Client: What is the target, and where is the site?

Consultant: It is a TF-B3 domain-containing protein from Saliceae, possibly just one domain of it. The site spans several loops and neighbouring strands.

Client: The target sequence is: MENFTKKLDSTDVQRRLTLPENCLKDFPKDHEANLKFKDEEGQVWTFRCRVSPGRSSKPALSGDWFSFVRKKGLSTGDVIVIISDKEKDVAAGEHFKIKIKKSASTHHQN

The starting antibody Fv is: VH: EVQLVESGGGLVKPGGSLKLSCTASGFTISDYAMSWVRQTPEKRLEWVAFIIRFFGAQYYPDTVKGRFTISRDNAENTLYLQMSSLKSEDTAIYYCARVHNQVYDYWGLGTTLTVSS VL: DIQMTQSPSSLSASLGGRVTITCKASQDLEDLVAWYQHKPGKGPRLLIHYAKTLQPGIPSRFSGSGSGRDYSFSISNLEPEDVATYYCLQYYSRNSFGAGTKLELK

Consultant: Numbering runs sequentially along each chain. Antibody residues are marked heavy or light; all others are the target's. None of these designs has been made or tested, so structures and outcomes alike are predictions.

Client: What do heavy Arg53→Tyr and heavy Phe54→Thr do in CDR-H2?

Consultant: The arginine grazes Asn22 and Lys25; the phenylalanine packs against Glu2, Cys23 and Leu24. The mutant is more likely to bind, by the model, and becomes the parent sequence. The pose shifts: the threonine meets Glu94 with a backbone hydrogen bond, and the tyrosine brushes Met1 and Glu94. Less bulk at heavy 54 may let the loop resettle, though neither mutation is isolated.

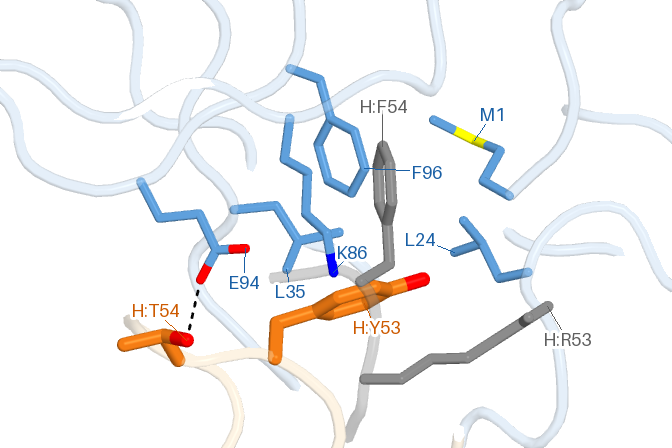
Heavy Phe54→Thr and Arg53→Tyr near Leu24 and Glu94, with the old binder overlaid on the new pose, old side chains gray, new ones orange and target residues blue. The close-ups each come from a single predicted structure, whose polar contacts are dashed; the description keeps to bonds found in a majority of the models.

Client: And heavy Ile52→Leu and Phe55→Glu, with light Tyr92→His?

Consultant: The isoleucine rests on Phe27, and the phenylalanine skims Glu94. The tyrosine, in CDR-L3, covers Pro53 and Gly54, bonding backbone to backbone with Gly54. The model finds this step less likely to bind. Leucine and histidine preserve those contacts, so the cause is unclear; the glutamate may sit poorly near acidic Glu94.

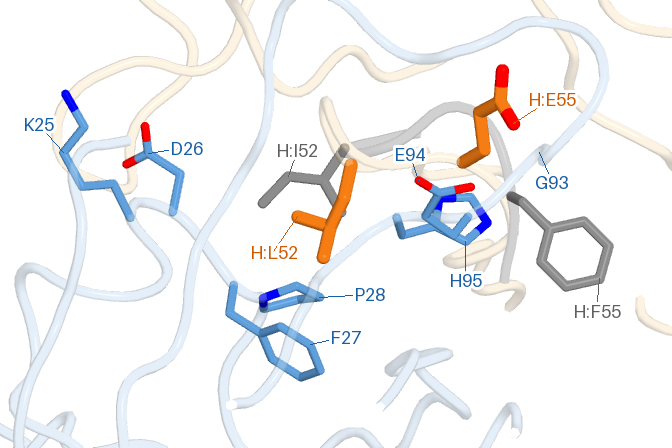
Heavy Phe55→Glu and Ile52→Leu near Phe27, Pro28 and His95.

Client: What about light Glu30→Tyr and Tyr92→Gln?

Consultant: The glutamate, in CDR-L1, hydrogen-bonds to Arg55's backbone, beside the tyrosine on Pro53 and Gly54. Binding is far less likely, by the model. No reliable pose emerges, perhaps because both mutations disturb the hold on one loop.

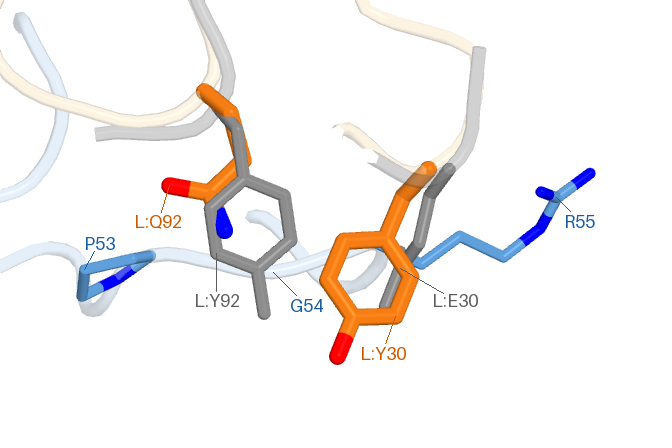
Light Tyr92→Gln and Glu30→Tyr beside Pro53, Gly54 and Arg55.

Client: How do heavy Phe55→Gly, Gly56→Leu and Ala57→Tyr fare?

Consultant: The phenylalanine skims Glu94, the glycine has no lasting contact, and the alanine grazes Ala33. The model rates this more likely to bind, making it the parent sequence. In a shifted pose, the tyrosine packs against Phe27, His31, Ala33 and Leu35 and hydrogen-bonds to His31. The leucine lies along Glu94, His95 and Phe96, while the new glycine makes no stable contact. Covering more hydrophobic surface plausibly helps.

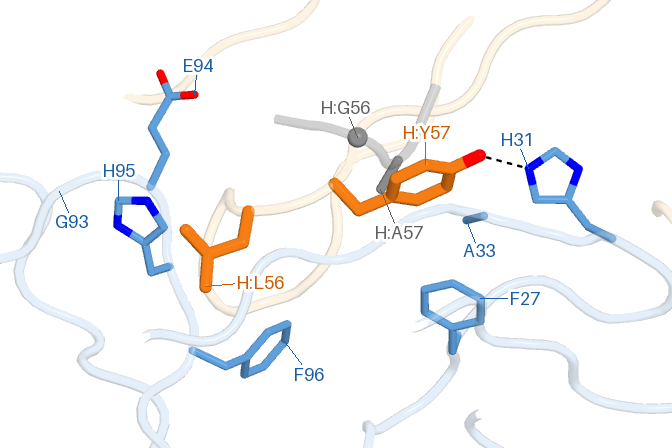
Heavy Ala57→Tyr and Gly56→Leu near Phe27, His31 and Phe96.

Client: What happens with heavy Leu56→Gly and Tyr57→Ile?

Consultant: These replace the side chains along Glu94 to Phe96 and in the Phe27 patch. The result is less likely to bind, by the model. Glycine only brushes Glu94, and isoleucine reaches Ala33 and Leu35 but misses Phe27 and His31. Losing the ring and its hydrogen bond may explain the drop.

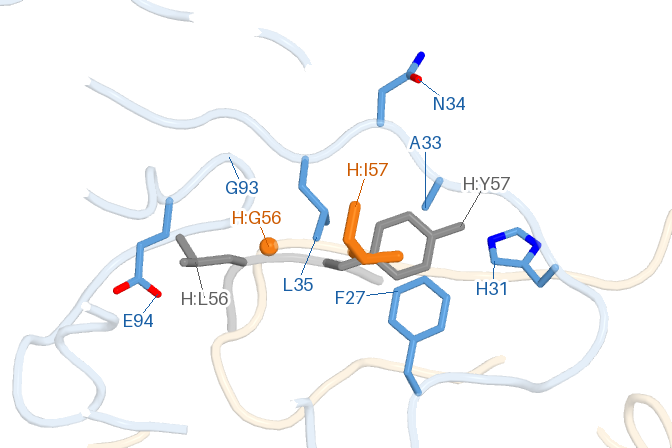
Heavy Tyr57→Ile and Leu56→Gly near Ala33, Leu35 and Glu94.

Client: And heavy Gln102→Asn with light Tyr50→Met?

Consultant: The glutamine, in CDR-H3, packs against Asp26 and Lys29, with a backbone hydrogen bond to Asp26. The tyrosine, in CDR-L2, lies against Arg55 and hydrogen-bonds to it. The model makes binding far less likely and finds no dependable pose. Asparagine has shorter reach and methionine lacks the hydroxyl; either could matter.

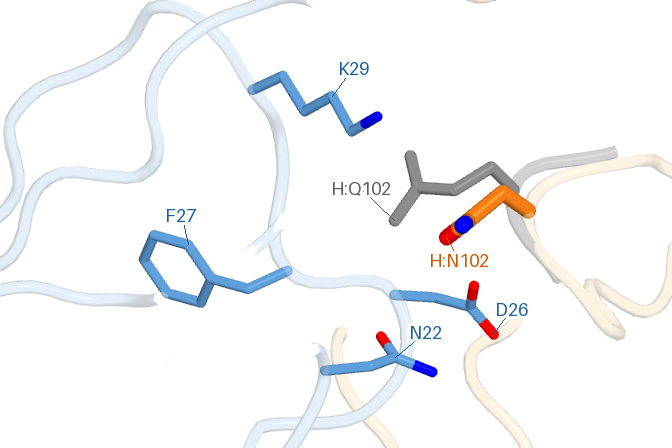
Heavy Gln102→Asn overlaid on the parent's pose, near Asp26 and Lys29.

Client: What of heavy Tyr53→Glu and Thr54→Ile?

Consultant: The tyrosine now contacts Leu24, Lys25 and Lys86 and hydrogen-bonds to Ser84, which the threonine also touches. This pair is far less likely to bind, by the model. Its placement is uncertain, but nearby lysines apparently cannot compensate for trading a ring and two hydroxyls for an acid and a greasy branch.

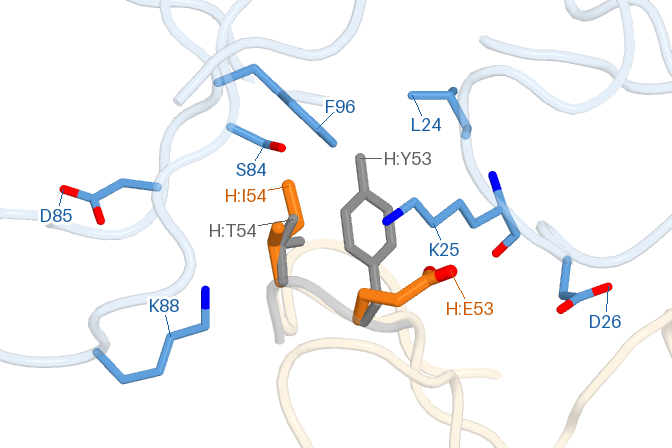
Heavy Tyr53→Glu and Thr54→Ile overlaid on the parent's pose, near Leu24, Lys25 and Ser84.

Client: How about light Glu30→Asp and Arg94→Tyr?

Consultant: The glutamate now just grazes Gly54 and Arg55; the arginine, in CDR-L3, hydrogen-bonds to Asp30's backbone. By the model, the chance of binding falls sharply. No trustworthy pose remains. Removing a positive charge near Asp30 may contribute, though the shortened acid could too.

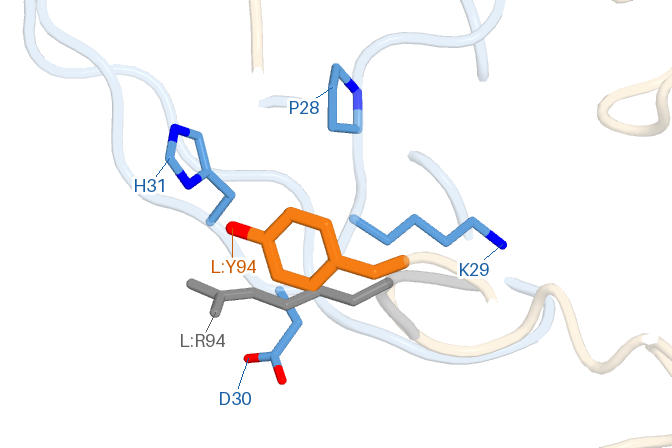
Light Arg94→Tyr overlaid on the parent's pose, near Asp30 and His31.

Client: And heavy Leu56→Val with light Tyr92→Gly?

Consultant: The leucine lines Glu94 to Phe96, and the tyrosine covers Pro53 and Gly54. The model judges the mutant less likely to bind. Valine keeps the leucine's partners, while glycine keeps the backbone bond to Gly54 but loses the packing, which seems the likelier cost.

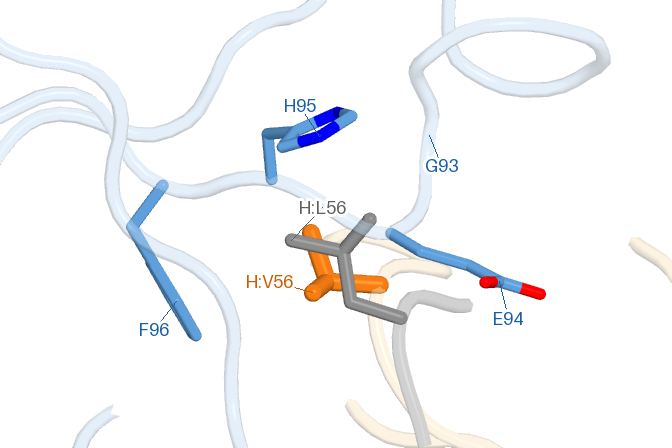
Heavy Leu56→Val beside Glu94, His95 and Phe96.

Client: What do heavy Leu56→Gly and His100→Lys give?

Consultant: The leucine still lines Glu94 to Phe96; the histidine, in CDR-H3, grazes Asp26. This design is more likely to bind, by the model, and takes over as parent sequence. Glycine only brushes His95, and lysine only brushes Asp26. Elsewhere, heavy Ile52 reaches Phe96, heavy Ser30 meets Lys86, and heavy Asp31 forms a salt bridge with Lys25. Loop flexibility or charge attraction may help. The leucine appears dispensable, which points to heavy Tyr57→Ile for the earlier drop.

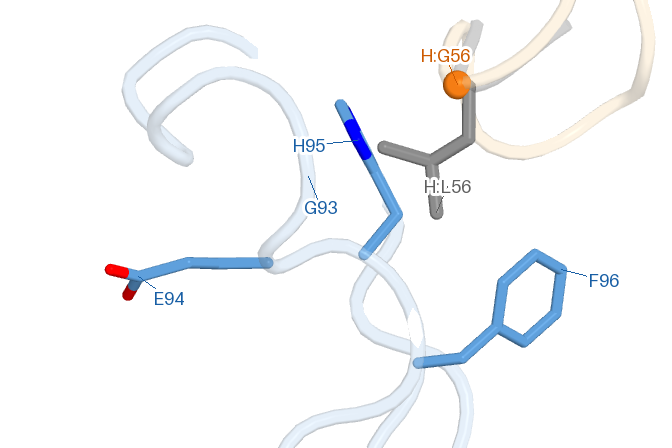
Heavy Leu56→Gly beside Glu94, His95 and Phe96.

Client: What about heavy Ala33→Ser and Gln102→His?

Consultant: The alanine, in CDR-H1, skims Lys25. The glutamine packs against Asp26 and Lys29 and hydrogen-bonds with Asp26 and Phe27. The model finds binding about equally likely, so the parent sequence stays. Serine meets Asp26, and histidine retains the packing and its own backbone bond but loses the side-chain bonds. Gains and losses seem to cancel.

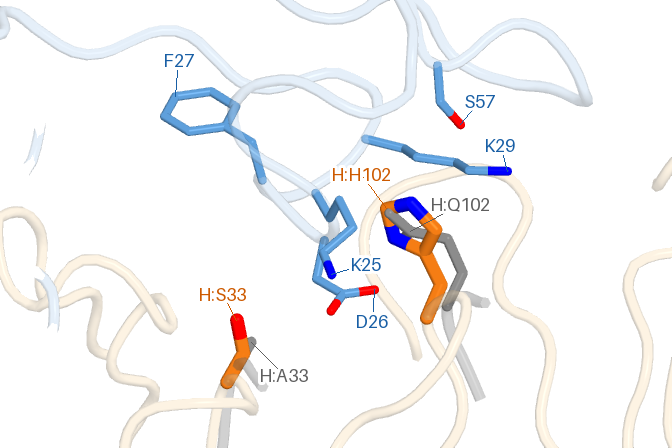
Heavy Gln102→His and Ala33→Ser near Lys25, Asp26 and Lys29.

Client: And heavy Asn101→Lys with light Glu30→Gln?

Consultant: The asparagine's backbone hydrogen-bonds to Asp26, and the glutamate rests against Arg55. Binding becomes much less likely, by the model. With no credible pose, the cause is open, but both mutations make the antibody more positive near a site rich in basic residues.

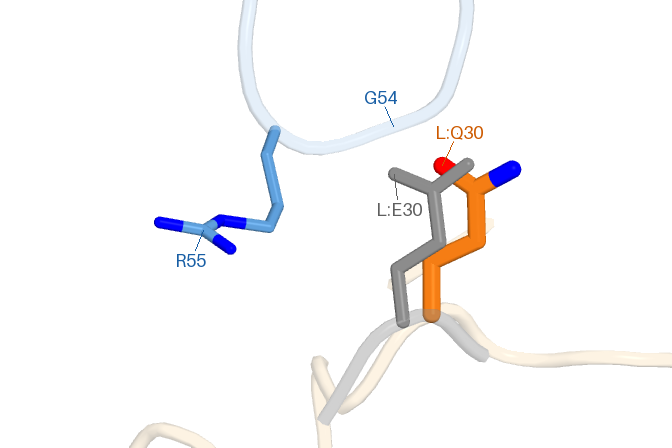
Light Glu30→Gln overlaid on the parent's pose, beside Gly54 and Arg55.

Client: How do heavy Ser30→Leu and Tyr57→Arg do?

Consultant: The serine touches Lys86 and makes a backbone hydrogen bond to it; the tyrosine occupies the Phe27 patch. The model considers this far less likely to bind and cannot place it reliably. Arginine's charge probably suits that largely hydrophobic patch poorly, and leucine may crowd Lys86.

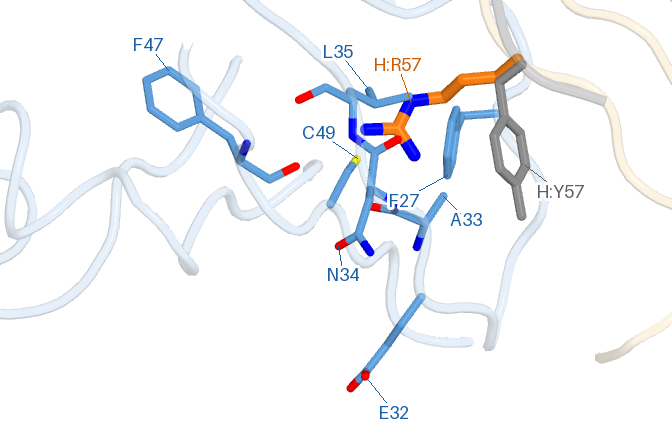
Heavy Tyr57→Arg overlaid on the parent's pose, near Phe27, Ala33 and Leu35.

Client: What of heavy Tyr57→Trp and Tyr59→Met, with light Glu30→Tyr?

Consultant: Heavy Tyr57 fills the Phe27 patch, heavy Tyr59 lies on Pro28 and His31, and the glutamate meets Arg55. This step is far less likely to bind, by the model. No convincing pose forms. Tryptophan may be too large, but the other mutations could be responsible.

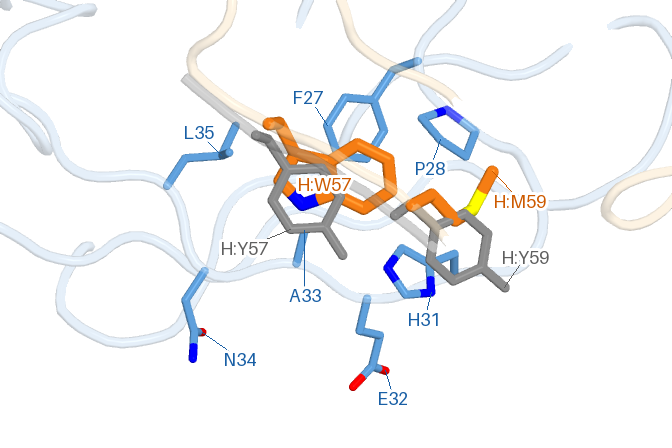
Heavy Tyr57→Trp and Tyr59→Met overlaid on the parent's pose, near Phe27, Pro28 and His31.

Client: And heavy Thr54→Phe with Tyr57→Ala?

Consultant: The threonine now contacts Asp85, Lys86, His95 and Phe96, with a backbone hydrogen bond to His95. The tyrosine packs in the Phe27 patch and bonds to His31. By the model, binding is far less likely. Phenylalanine lies on Leu24 and Phe96, alanine merely grazes Ala33 and Leu35, and heavy Ser30 loses Lys86. The emptied patch and lost hydrogen bonds probably both count.

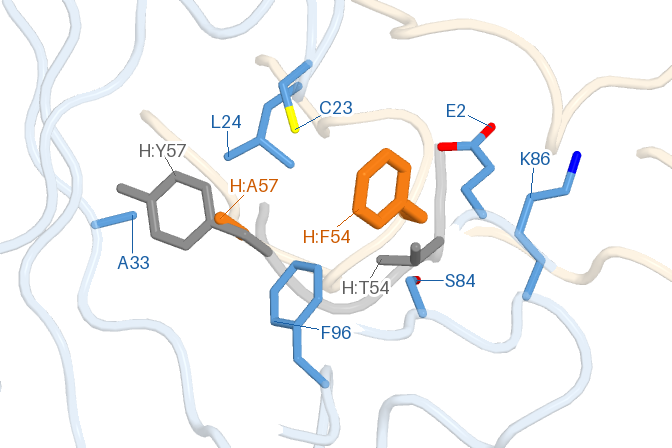
Heavy Thr54→Phe and Tyr57→Ala near Leu24, Ala33 and Phe96.

Client: Which design comes out best?

Consultant: The one carrying heavy Arg53→Tyr, Phe54→Thr, Phe55→Gly, Ala57→Tyr and His100→Lys, with the light chain unchanged. The model gives it a confident interface and finds it far more likely to bind than the start: VH: EVQLVESGGGLVKPGGSLKLSCTASGFTISDYAMSWVRQTPEKRLEWVAFIIYTGGYQYYPDTVKGRFTISRDNAENTLYLQMSSLKSEDTAIYYCARVKNQVYDYWGLGTTLTVSS VL: DIQMTQSPSSLSASLGGRVTITCKASQDLEDLVAWYQHKPGKGPRLLIHYAKTLQPGIPSRFSGSGSGRDYSFSISNLEPEDVATYYCLQYYSRNSFGAGTKLELK

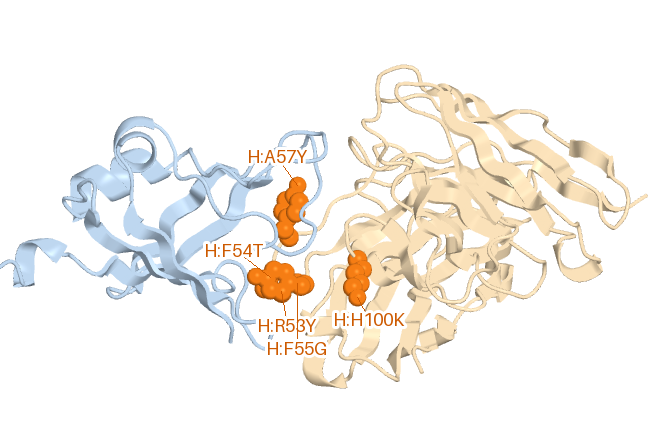
The final complex, with the target pale blue, the binder pale orange and side chains that differ from the start as orange spheres.

Client: What does this target want from a binder?

Consultant: The predictions favor tyrosine at heavy 57, packing around Phe27 and bonding to His31, tyrosine at heavy 53 between Leu24 and Lys86, and a small polar threonine at heavy 54. Glycines suit heavy 55 and 56. Acidic heavy Asp31 pairs with Lys25 and Lys86, while CDR-H3 holds Asp26, with glutamine or histidine at heavy 102. Light Glu30, Tyr50 and Tyr92 hold the Pro53 to Arg55 loop, and light Arg94 bonds to Asp30.

The predictions disfavor larger hydrophobic residues at heavy 54 and every replacement tried for heavy Tyr57, light Glu30 or light Tyr92. Those mutations always come with others, so each individual preference remains an inference.